# Editing a nanobody against an archaeal HTH cro/C1-type domain-containing protein

An isoleucine at the end of a helix marks the site where this nanobody meets its target, an archaeal helix-turn-helix (HTH) cro/C1-type domain-containing protein. Every structure and binding outcome described here is predicted, and none has been measured.

Target sequence, possibly one domain of the protein: MISKKESYDYVAAKFIPIVRSKAAMVLFSEYGLTQQSISKMLGVSQAEVSKYLSGKGTKDEGIKISDRDIEAFAQSIVIKDEYNAQKIVCGICPKGASKSCHIMIK

Starting nanobody: QVQLQESGGGLVQAGGSLRLSCAASAAIIGIIAMGWYRQAPGKERAAAAAAFKGGGTYAADSVKGRFTISRDNAKNTVYLQMNSLKPEDTAVYYCAALVWDDDPQPYWGQGTQVTVSS

Modelled complex:
């Protein structure tokens, strides 16, 4: 049985960074956005974006997120639809019954 | 400076179709998406559909399967085909152009009224 604290730690430490990394790849490779623009869109440093795009420090550790869901998230970020971006993340989160995924969209 | 010119709105019966078009004046550096937002009476403006620089498209759940967006990048023009229209689609439809280089605020058109009668 997974405690509320363990669900929050998982979301913050594992799930959200993977979502950000995959979204950064989509924004860069499919939409042609600069790392600076991606940094502003995802609310992370440009150094963090550089790490995501180089493949360093982030791996798909058994967390499976469909390409369609990442694409939908990235698009919601671009058009500044924060509600839909949050809805998508909460819908694909393995710990989605917990509200902890709600606090990670920024 | 950027001026978006919408056309194609009007009055149509439920089940009918309309096609909106929006042209951005001059070539704009840094457009990452163009699309349509709509505002029904008493509601906030919300995204309906968008076409992205890389060729992807977005449509809100309420219009998926009924609205199709396309973009002519050479002309900085976006088209919204609206089929199977419903009375709840009644709104002012605003073309928007999104540029992320300096300020991520959308450039807005003046809006075109779409009215769907029952």
């Amino acid at each position: 049985m997974i405690s509320k604290k363990e669900s929050y730690d998982y979301v913050a430490a594992k799930f959200i960074p993977i979502v950000r990394s995959k979204a950064a790849m989509v924004l860069f490779s499919e939409y042609g956005l600069t790392q600076q623009s991606i940094s502003k869109m995802l609310g992370v440093s440009q150094a963090e974006v550089s790490k995501y795009l180089s493949g360093k420090g982030t791996k798909d550790e058994g967390i499976k997120i469909s390409d369609r869901d990442i694409e939908a998230f990235a698009q919601s970020i671009v058009i500044k639809d924060e509600y839909n971006a949050q809805k998508i993340v909460c819908g694909i989160c393995p710990k989605g019954a917990s509200k902890s995924c709600h606090i990670m969209i920024k | 400076q950027v001026q978006l010119q919408e056309s194609g709105g009007g009055l149509v019966q439920a089940g009918g179709s309309l096609r909106l078009s929006c042209a951005a004046s001059a070539a704009i550096i840094g457009i990452i998406a163009m699309g349509w937002y709509r505002q029904a009476p008493g509601k906030e403006r919300a995204a309906a559909a968008a076409a992205f620089k890389g060729g992807g498209t977005y449509a809100a759940d309420s219009v998926k399967g009924r609205f199709t967006i396309s973009r002519d990048n050479a002309k900085n023009t976006v088209y919204l085909q609206m089929n199977s229209l419903k009375p709840e689609d009644t709104a002012v439809y605003y073309c928007a152009a999104l540029v992320w280089d300096d300020d991520p605020q959308p450039y807005w058109g003046q809006g075109t009224q779409v009215t769907v009668s029952s």

That isoleucine, target Ile79, lies against binder Phe52 and Tyr58 from the CDR2 loop and Leu98 from CDR3. From the binder's framework, Tyr37 hydrogen-bonds to the Ile79 backbone, and Asp61 forms a salt bridge with target Lys87. Each step modifies the working design, the best so far, and is compared with it.

## Step 1: T57W and Y58N

Binder Thr57, which grazes target Gln75, becomes tryptophan. Tyr58, which rests on target Ile79 and hydrogen-bonds to Asp81, becomes asparagine. The pair is computed to be strongly unfavorable and is dropped. No reliable binding geometry emerges, and this step alone cannot separate the two effects.

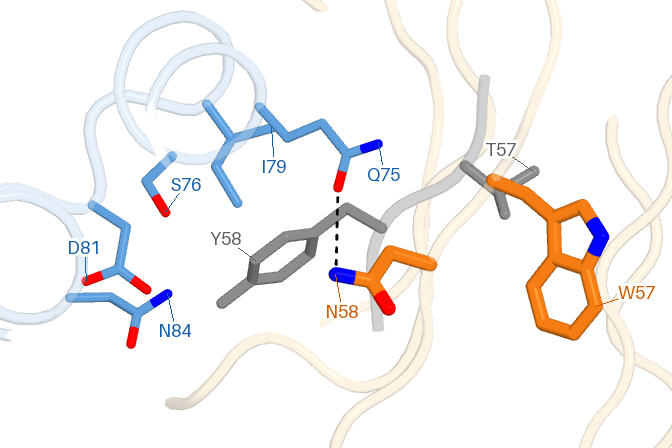
T57W and Y58N, with old side chains in gray, new ones in orange, and target Gln75, Ile79, Asp81 and their neighbors in blue. Dashes in these pictures mark polar contacts in a single prediction; only those that persist from model to model count as bonds in the text.

## Step 2: F52H

Histidine replaces binder Phe52, whose ring lies against target Tyr31, Gln75, Val78 and Ile79. The edit is predicted to destabilize the complex greatly, so phenylalanine stays. The nanobody can no longer be placed with confidence, probably because a polar ring suits this largely hydrophobic patch poorly.

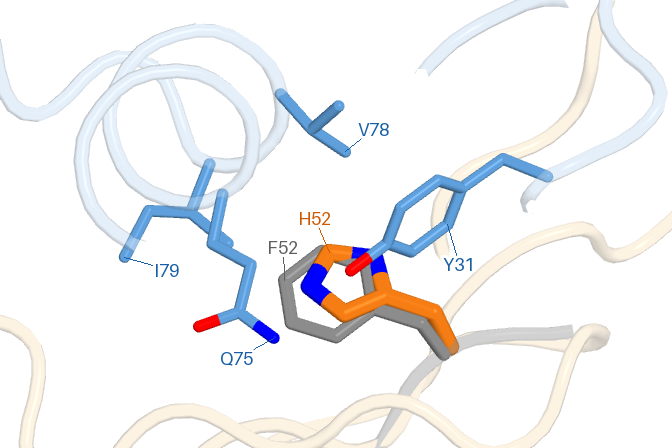
F52H, overlaid on the earlier pose, with target Tyr31, Gln75, Val78 and Ile79.

## Step 3: F52L

The same phenylalanine, on the same patch, becomes leucine. Predicted stability is essentially unchanged, and the working design stands. Leu52 retains target Tyr31, Gln75 and Ile79 but loses Val78, while binder Tyr37 and Ala50 gain packing against Ile79. A nonpolar side chain apparently serves here without being aromatic.

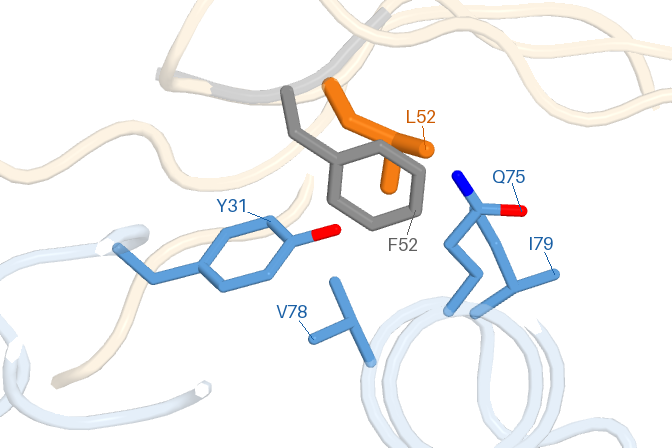
F52L among target Tyr31, Gln75, Val78 and Ile79.

## Step 4: Y58N

Binder Tyr58, the partner of target Ile79 and Asp81, now becomes asparagine on its own. This is computed to be unfavorable and is not kept. The pose is uncertain, so contacts cannot reveal why. The penalty is smaller than in step 1, suggesting that T57W adds harm there.

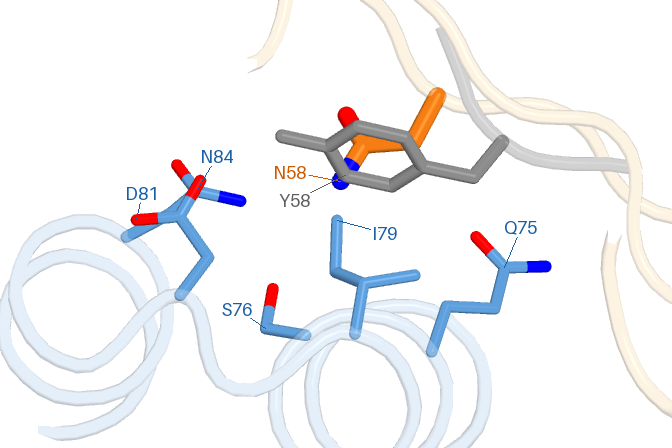
Y58N near target Gln75, Ile79, Asp81 and Asn84.

## Step 5: F52W

Tryptophan takes the place of binder Phe52, between target Tyr31 and the helix bearing Gln75, Val78 and Ile79. A large destabilization is predicted, and the edit is discarded. No dependable pose remains. Since leucine is tolerated, the double ring is plausibly too bulky for the space.

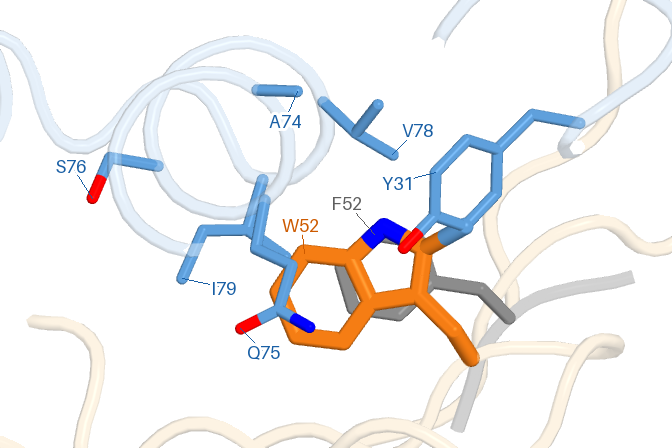
F52W with target Tyr31, Ala74, Gln75, Ser76, Val78 and Ile79.

## Step 6: W100E

Binder Trp100, in CDR3, has no consistent target contact and is changed to glutamate. The edit is computed to be neutral and is not adopted. Glu100 only brushes target Gly32, so neither side chain seems to contribute much.

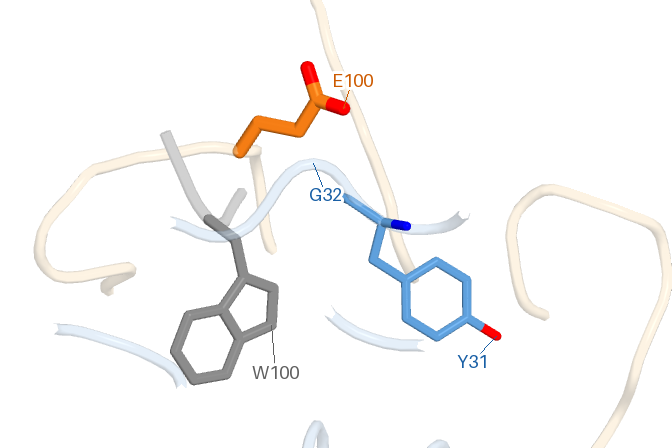
W100E near target Tyr31 and Gly32, with the old binder overlaid on the new pose.

## Step 7: I32L

In CDR1, binder Ile32 sits against target Leu33 and Val78. Exchanging it for leucine is predicted to destabilize the complex, and isoleucine remains. The variant has no trustworthy pose. Because these residues match in size and are both hydrophobic, the position of the branch is the likely difference.

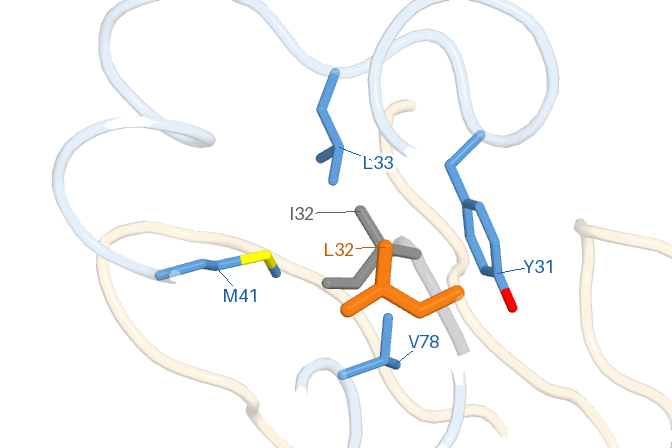
I32L with target Tyr31, Leu33, Met41 and Val78.

## Step 8: I32V and W100P

Binder Ile32, on target Leu33 and Val78, shortens to valine, while the unengaged Trp100 becomes proline. Together they leave computed stability about level, and the working design is retained. Val32 only skims target Tyr31, whereas Pro100 settles against Gly32 and Leu33. A loss and a gain may be cancelling.

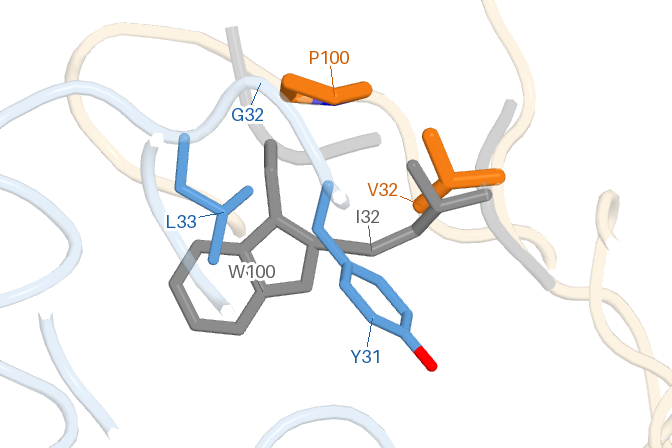
I32V and W100P with target Tyr31, Gly32 and Leu33, the old binder overlaid on the new pose.

## Step 9: W100P

Proline again replaces binder Trp100, which lacks a steady partner, this time with Ile32 intact. The edit is computed to be favorable and enters the working design.

Pro100 itself only grazes target Leu33. Elsewhere, binder Pro104 gains target Ser37 and Met41, binder Ile32 trades Val78 for Tyr31, and binder Leu98 loses Ile79. Proline restricts the backbone, so it may act by shaping CDR3. The comparison with step 8 also implies that I32V carries a cost.

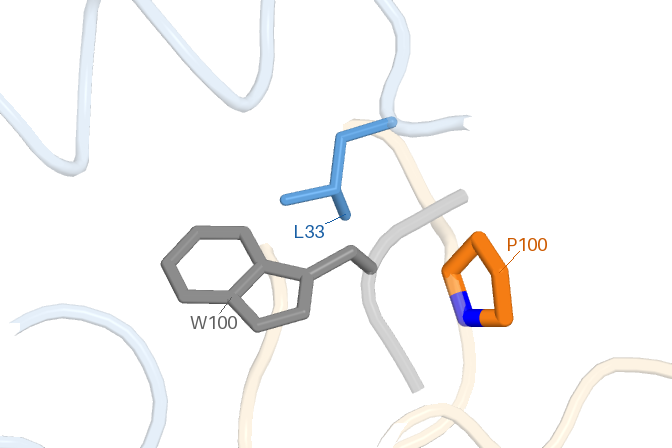
W100P beside target Leu33, with the old binder overlaid on the new pose.

## Step 10: D101G and P104V

Binder Asp101, which makes a backbone hydrogen bond to target Ser37, becomes glycine. Pro104, lying on target Ser37 and Met41, becomes valine. The pair is predicted to stabilize the complex, and both edits are carried forward.

Gly101 lightly touches target Thr34 and Ser37, and Val104 meets Leu33 and Met41. Binder Ile32 and Leu98 recover target Val78 and Ile79, respectively, and binder Asp103 forms a salt bridge with target Lys80. The loop appears to fit better, though neither edit can be credited alone.

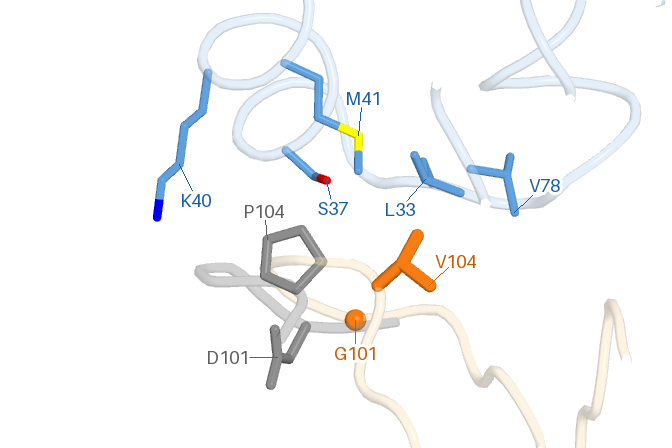
D101G and P104V with target Leu33, Ser37, Lys40, Met41 and Val78.

## Step 11: Y58N and D103K

Binder Tyr58, now contacting target Ile79, Asp81 and Asn84, becomes asparagine, and Asp103, paired with target Lys80, becomes lysine. Computed to be highly unfavorable, the combination is set aside. It yields no reliable pose. Y58N is costly alone in step 4, and a positive charge near Lys80 may add repulsion.

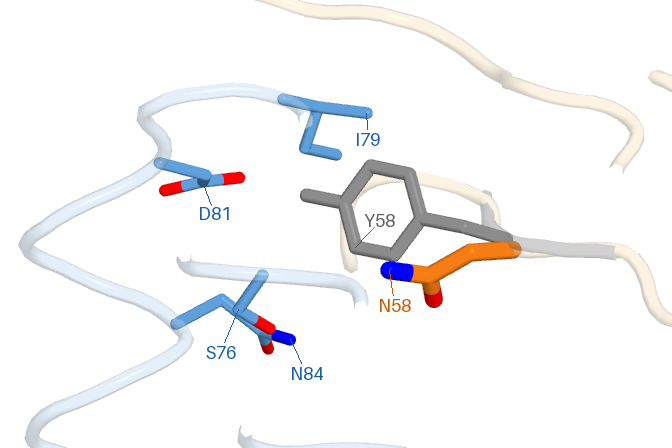
Y58N, overlaid on the earlier pose, with target Ser76, Ile79, Asp81 and Asn84.

## Step 12: P100L

Leucine replaces binder Pro100, which lightly touches target Tyr31, Gly32 and Leu33. The complex is predicted to be destabilized, so proline stays. Leu100 makes fuller contact with Gly32 and Leu33, but binder Ile32 loses target Tyr31. Backbone shape seems to matter more at this position than direct packing.

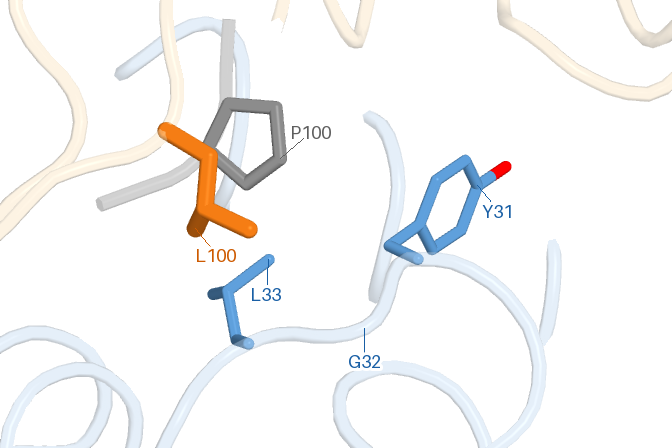
P100L beside target Tyr31, Gly32 and Leu33.

## Step 13: G54P

Binder Gly54, a CDR2 residue without a persistent target contact, becomes proline. This edit is predicted to stabilize the complex and joins the working design.

Pro54 lies against target Glu30 and Tyr31, and binder Lys53 gains a hydrogen bond to the Tyr31 backbone. Target Leu33 now contacts binder Ile32 instead of Val104. The proline ring probably both adds surface and steadies the loop.

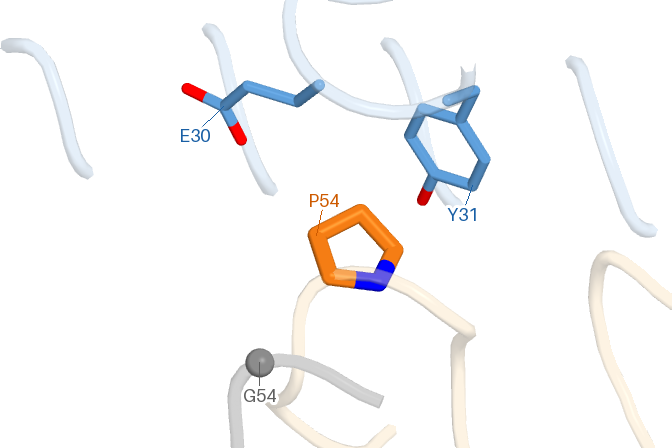
G54P beside target Glu30 and Tyr31.

## Step 14: P54G and D103E

Binder Pro54, on target Glu30 and Tyr31, reverts to glycine, while Asp103, bridged to target Lys80, lengthens to glutamate. The result is computed to be unfavorable, and neither edit is kept.

Gly54 disengages, and Glu103 pairs with target Lys40 instead. The binder also loses the Lys53 hydrogen bond and the packing of Ile32 on Leu33, while its Val104 shifts from Val78 to Leu33. Undoing step 13 could explain the decline, leaving the effect of D103E unresolved.

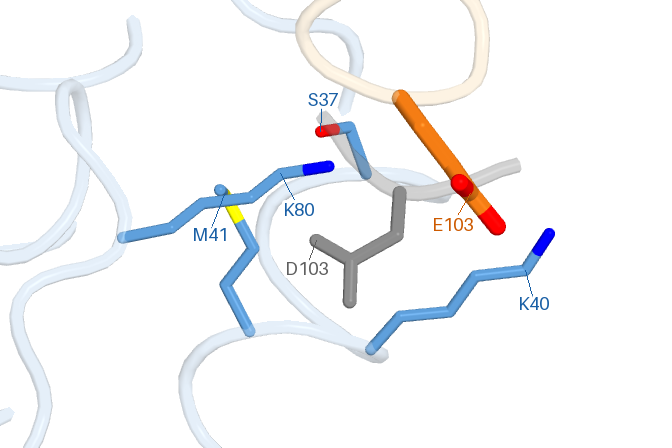
D103E with target Ser37, Lys40, Met41 and Lys80.

## Step 15: Y58S

Serine replaces binder Tyr58, which rests on target Ile79 and Asn84 and hydrogen-bonds to Asp81. The computed effect is negligible, and tyrosine is retained. Ser58 scarcely reaches target Gln75 and Ile79, so the tyrosine contacts appear dispensable in this design. Contacts do not explain why asparagine fares worse, although it is tested in earlier backgrounds.

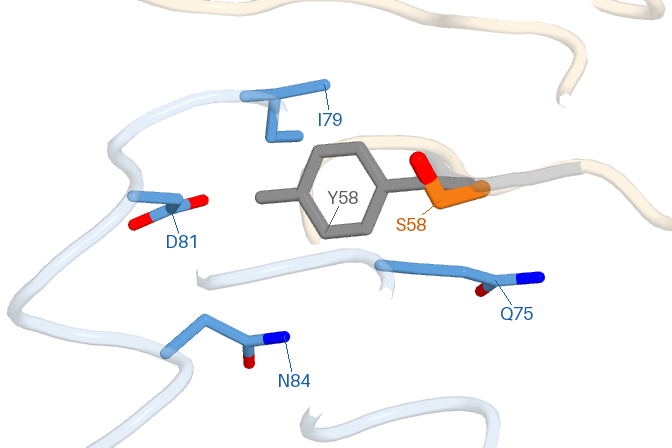
Y58S with target Gln75, Ile79, Asp81 and Asn84.

## Step 16: I32E and A50S

Binder Ile32, against target Tyr31, Leu33 and Val78, becomes glutamate. Ala50 in CDR2, just touching target Ile79, becomes serine. These edits are predicted to destabilize the complex severely and are dropped. No credible pose results. Placing a charge among hydrophobic residues is a likely cause, but A50S may contribute.

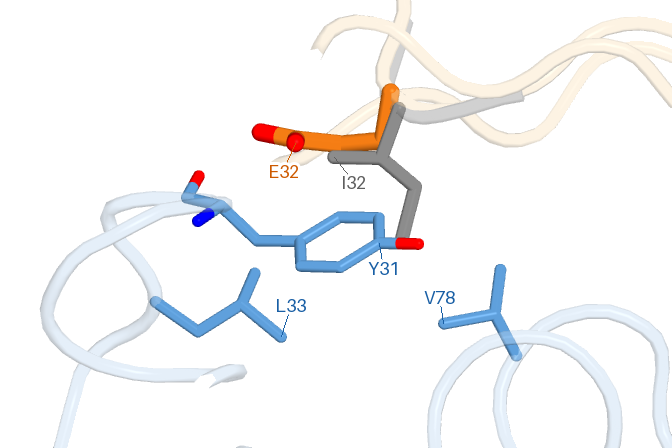
I32E, overlaid on the earlier pose, with target Tyr31, Leu33 and Val78.

## Step 17: P54G and L98H

Glycine replaces binder Pro54, on target Glu30 and Tyr31, and histidine replaces Leu98, on target Val78 and Ile79. The pair is computed to be strongly unfavorable, leaving the working design unchanged.

Gly54 only brushes Tyr31, and His98 keeps Ile79 but not Val78. Binder Val104 also loses Val78 while gaining a backbone hydrogen bond to target Lys80, and binder Ala50 gains Ile79. A polar ring on this hydrophobic surface may compound the loss of proline, though L98H is not tested alone.

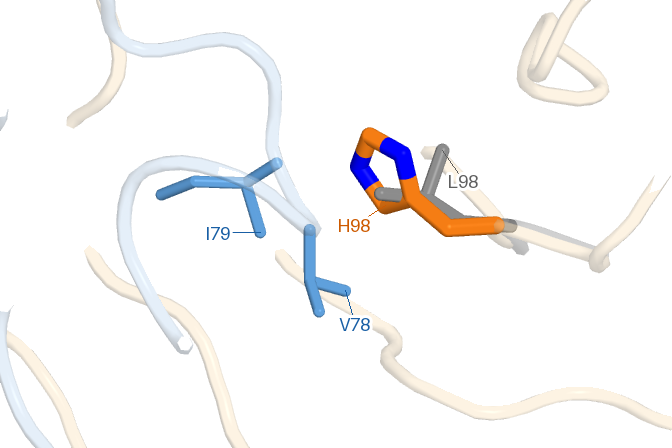
L98H beside target Val78 and Ile79.

## The design with G54P, W100P, D101G and P104V

The best design overall is the one reached in step 13, and its binding is computed to be far more favorable than that of the starting nanobody.

Final sequence: QVQLQESGGGLVQAGGSLRLSCAASAAIIGIIAMGWYRQAPGKERAAAAAAFKPGGTYAADSVKGRFTISRDNAKNTVYLQMNSLKPEDTAVYYCAALVPGDDVQPYWGQGTQVTVSS

Its interface is modelled with confidence. In CDR3, Gly101 makes a backbone hydrogen bond to target Ser37, Asp102 lies against target Lys40, and Val104 contacts target Met41 and Val78. The framework bonds from Tyr37 and Asp61 persist, although no edit tests them.

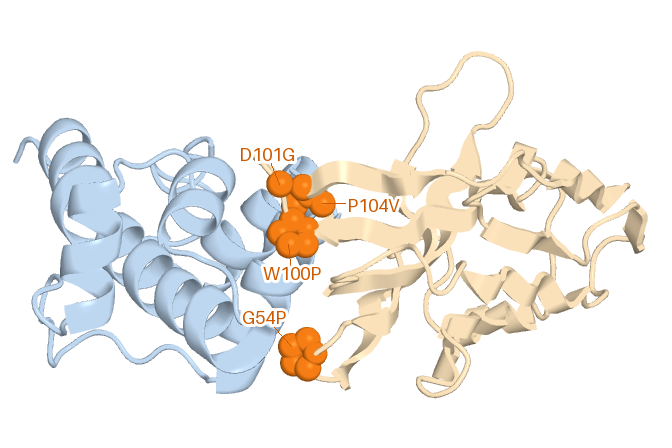
The final complex, with the target in pale blue, the binder in pale orange and side chains that differ from the start as orange spheres.

## What this target wants from a binder

The predictions favor closely fitting nonpolar side chains over target Tyr31, Leu33, Val78 and Ile79. On the binder, that means isoleucine at 32, phenylalanine or leucine at 52, and probably leucine at 98.

Around this core, they favor prolines at binder positions 54 and 100, likely in part for loop shape, and Gly101 together with Val104. Aspartate at 103 complements target Lys80, though its contribution is never isolated. Binder position 58 accepts tyrosine or, in the final background, serine.

The predictions disfavor histidine or tryptophan at 52, leucine or valine at 32, asparagine at 58, and leucine in place of Pro100. Paired edits also suggest, less firmly, avoiding tryptophan at 57, a positive charge at 103, and charged or polar side chains at 32 and 98.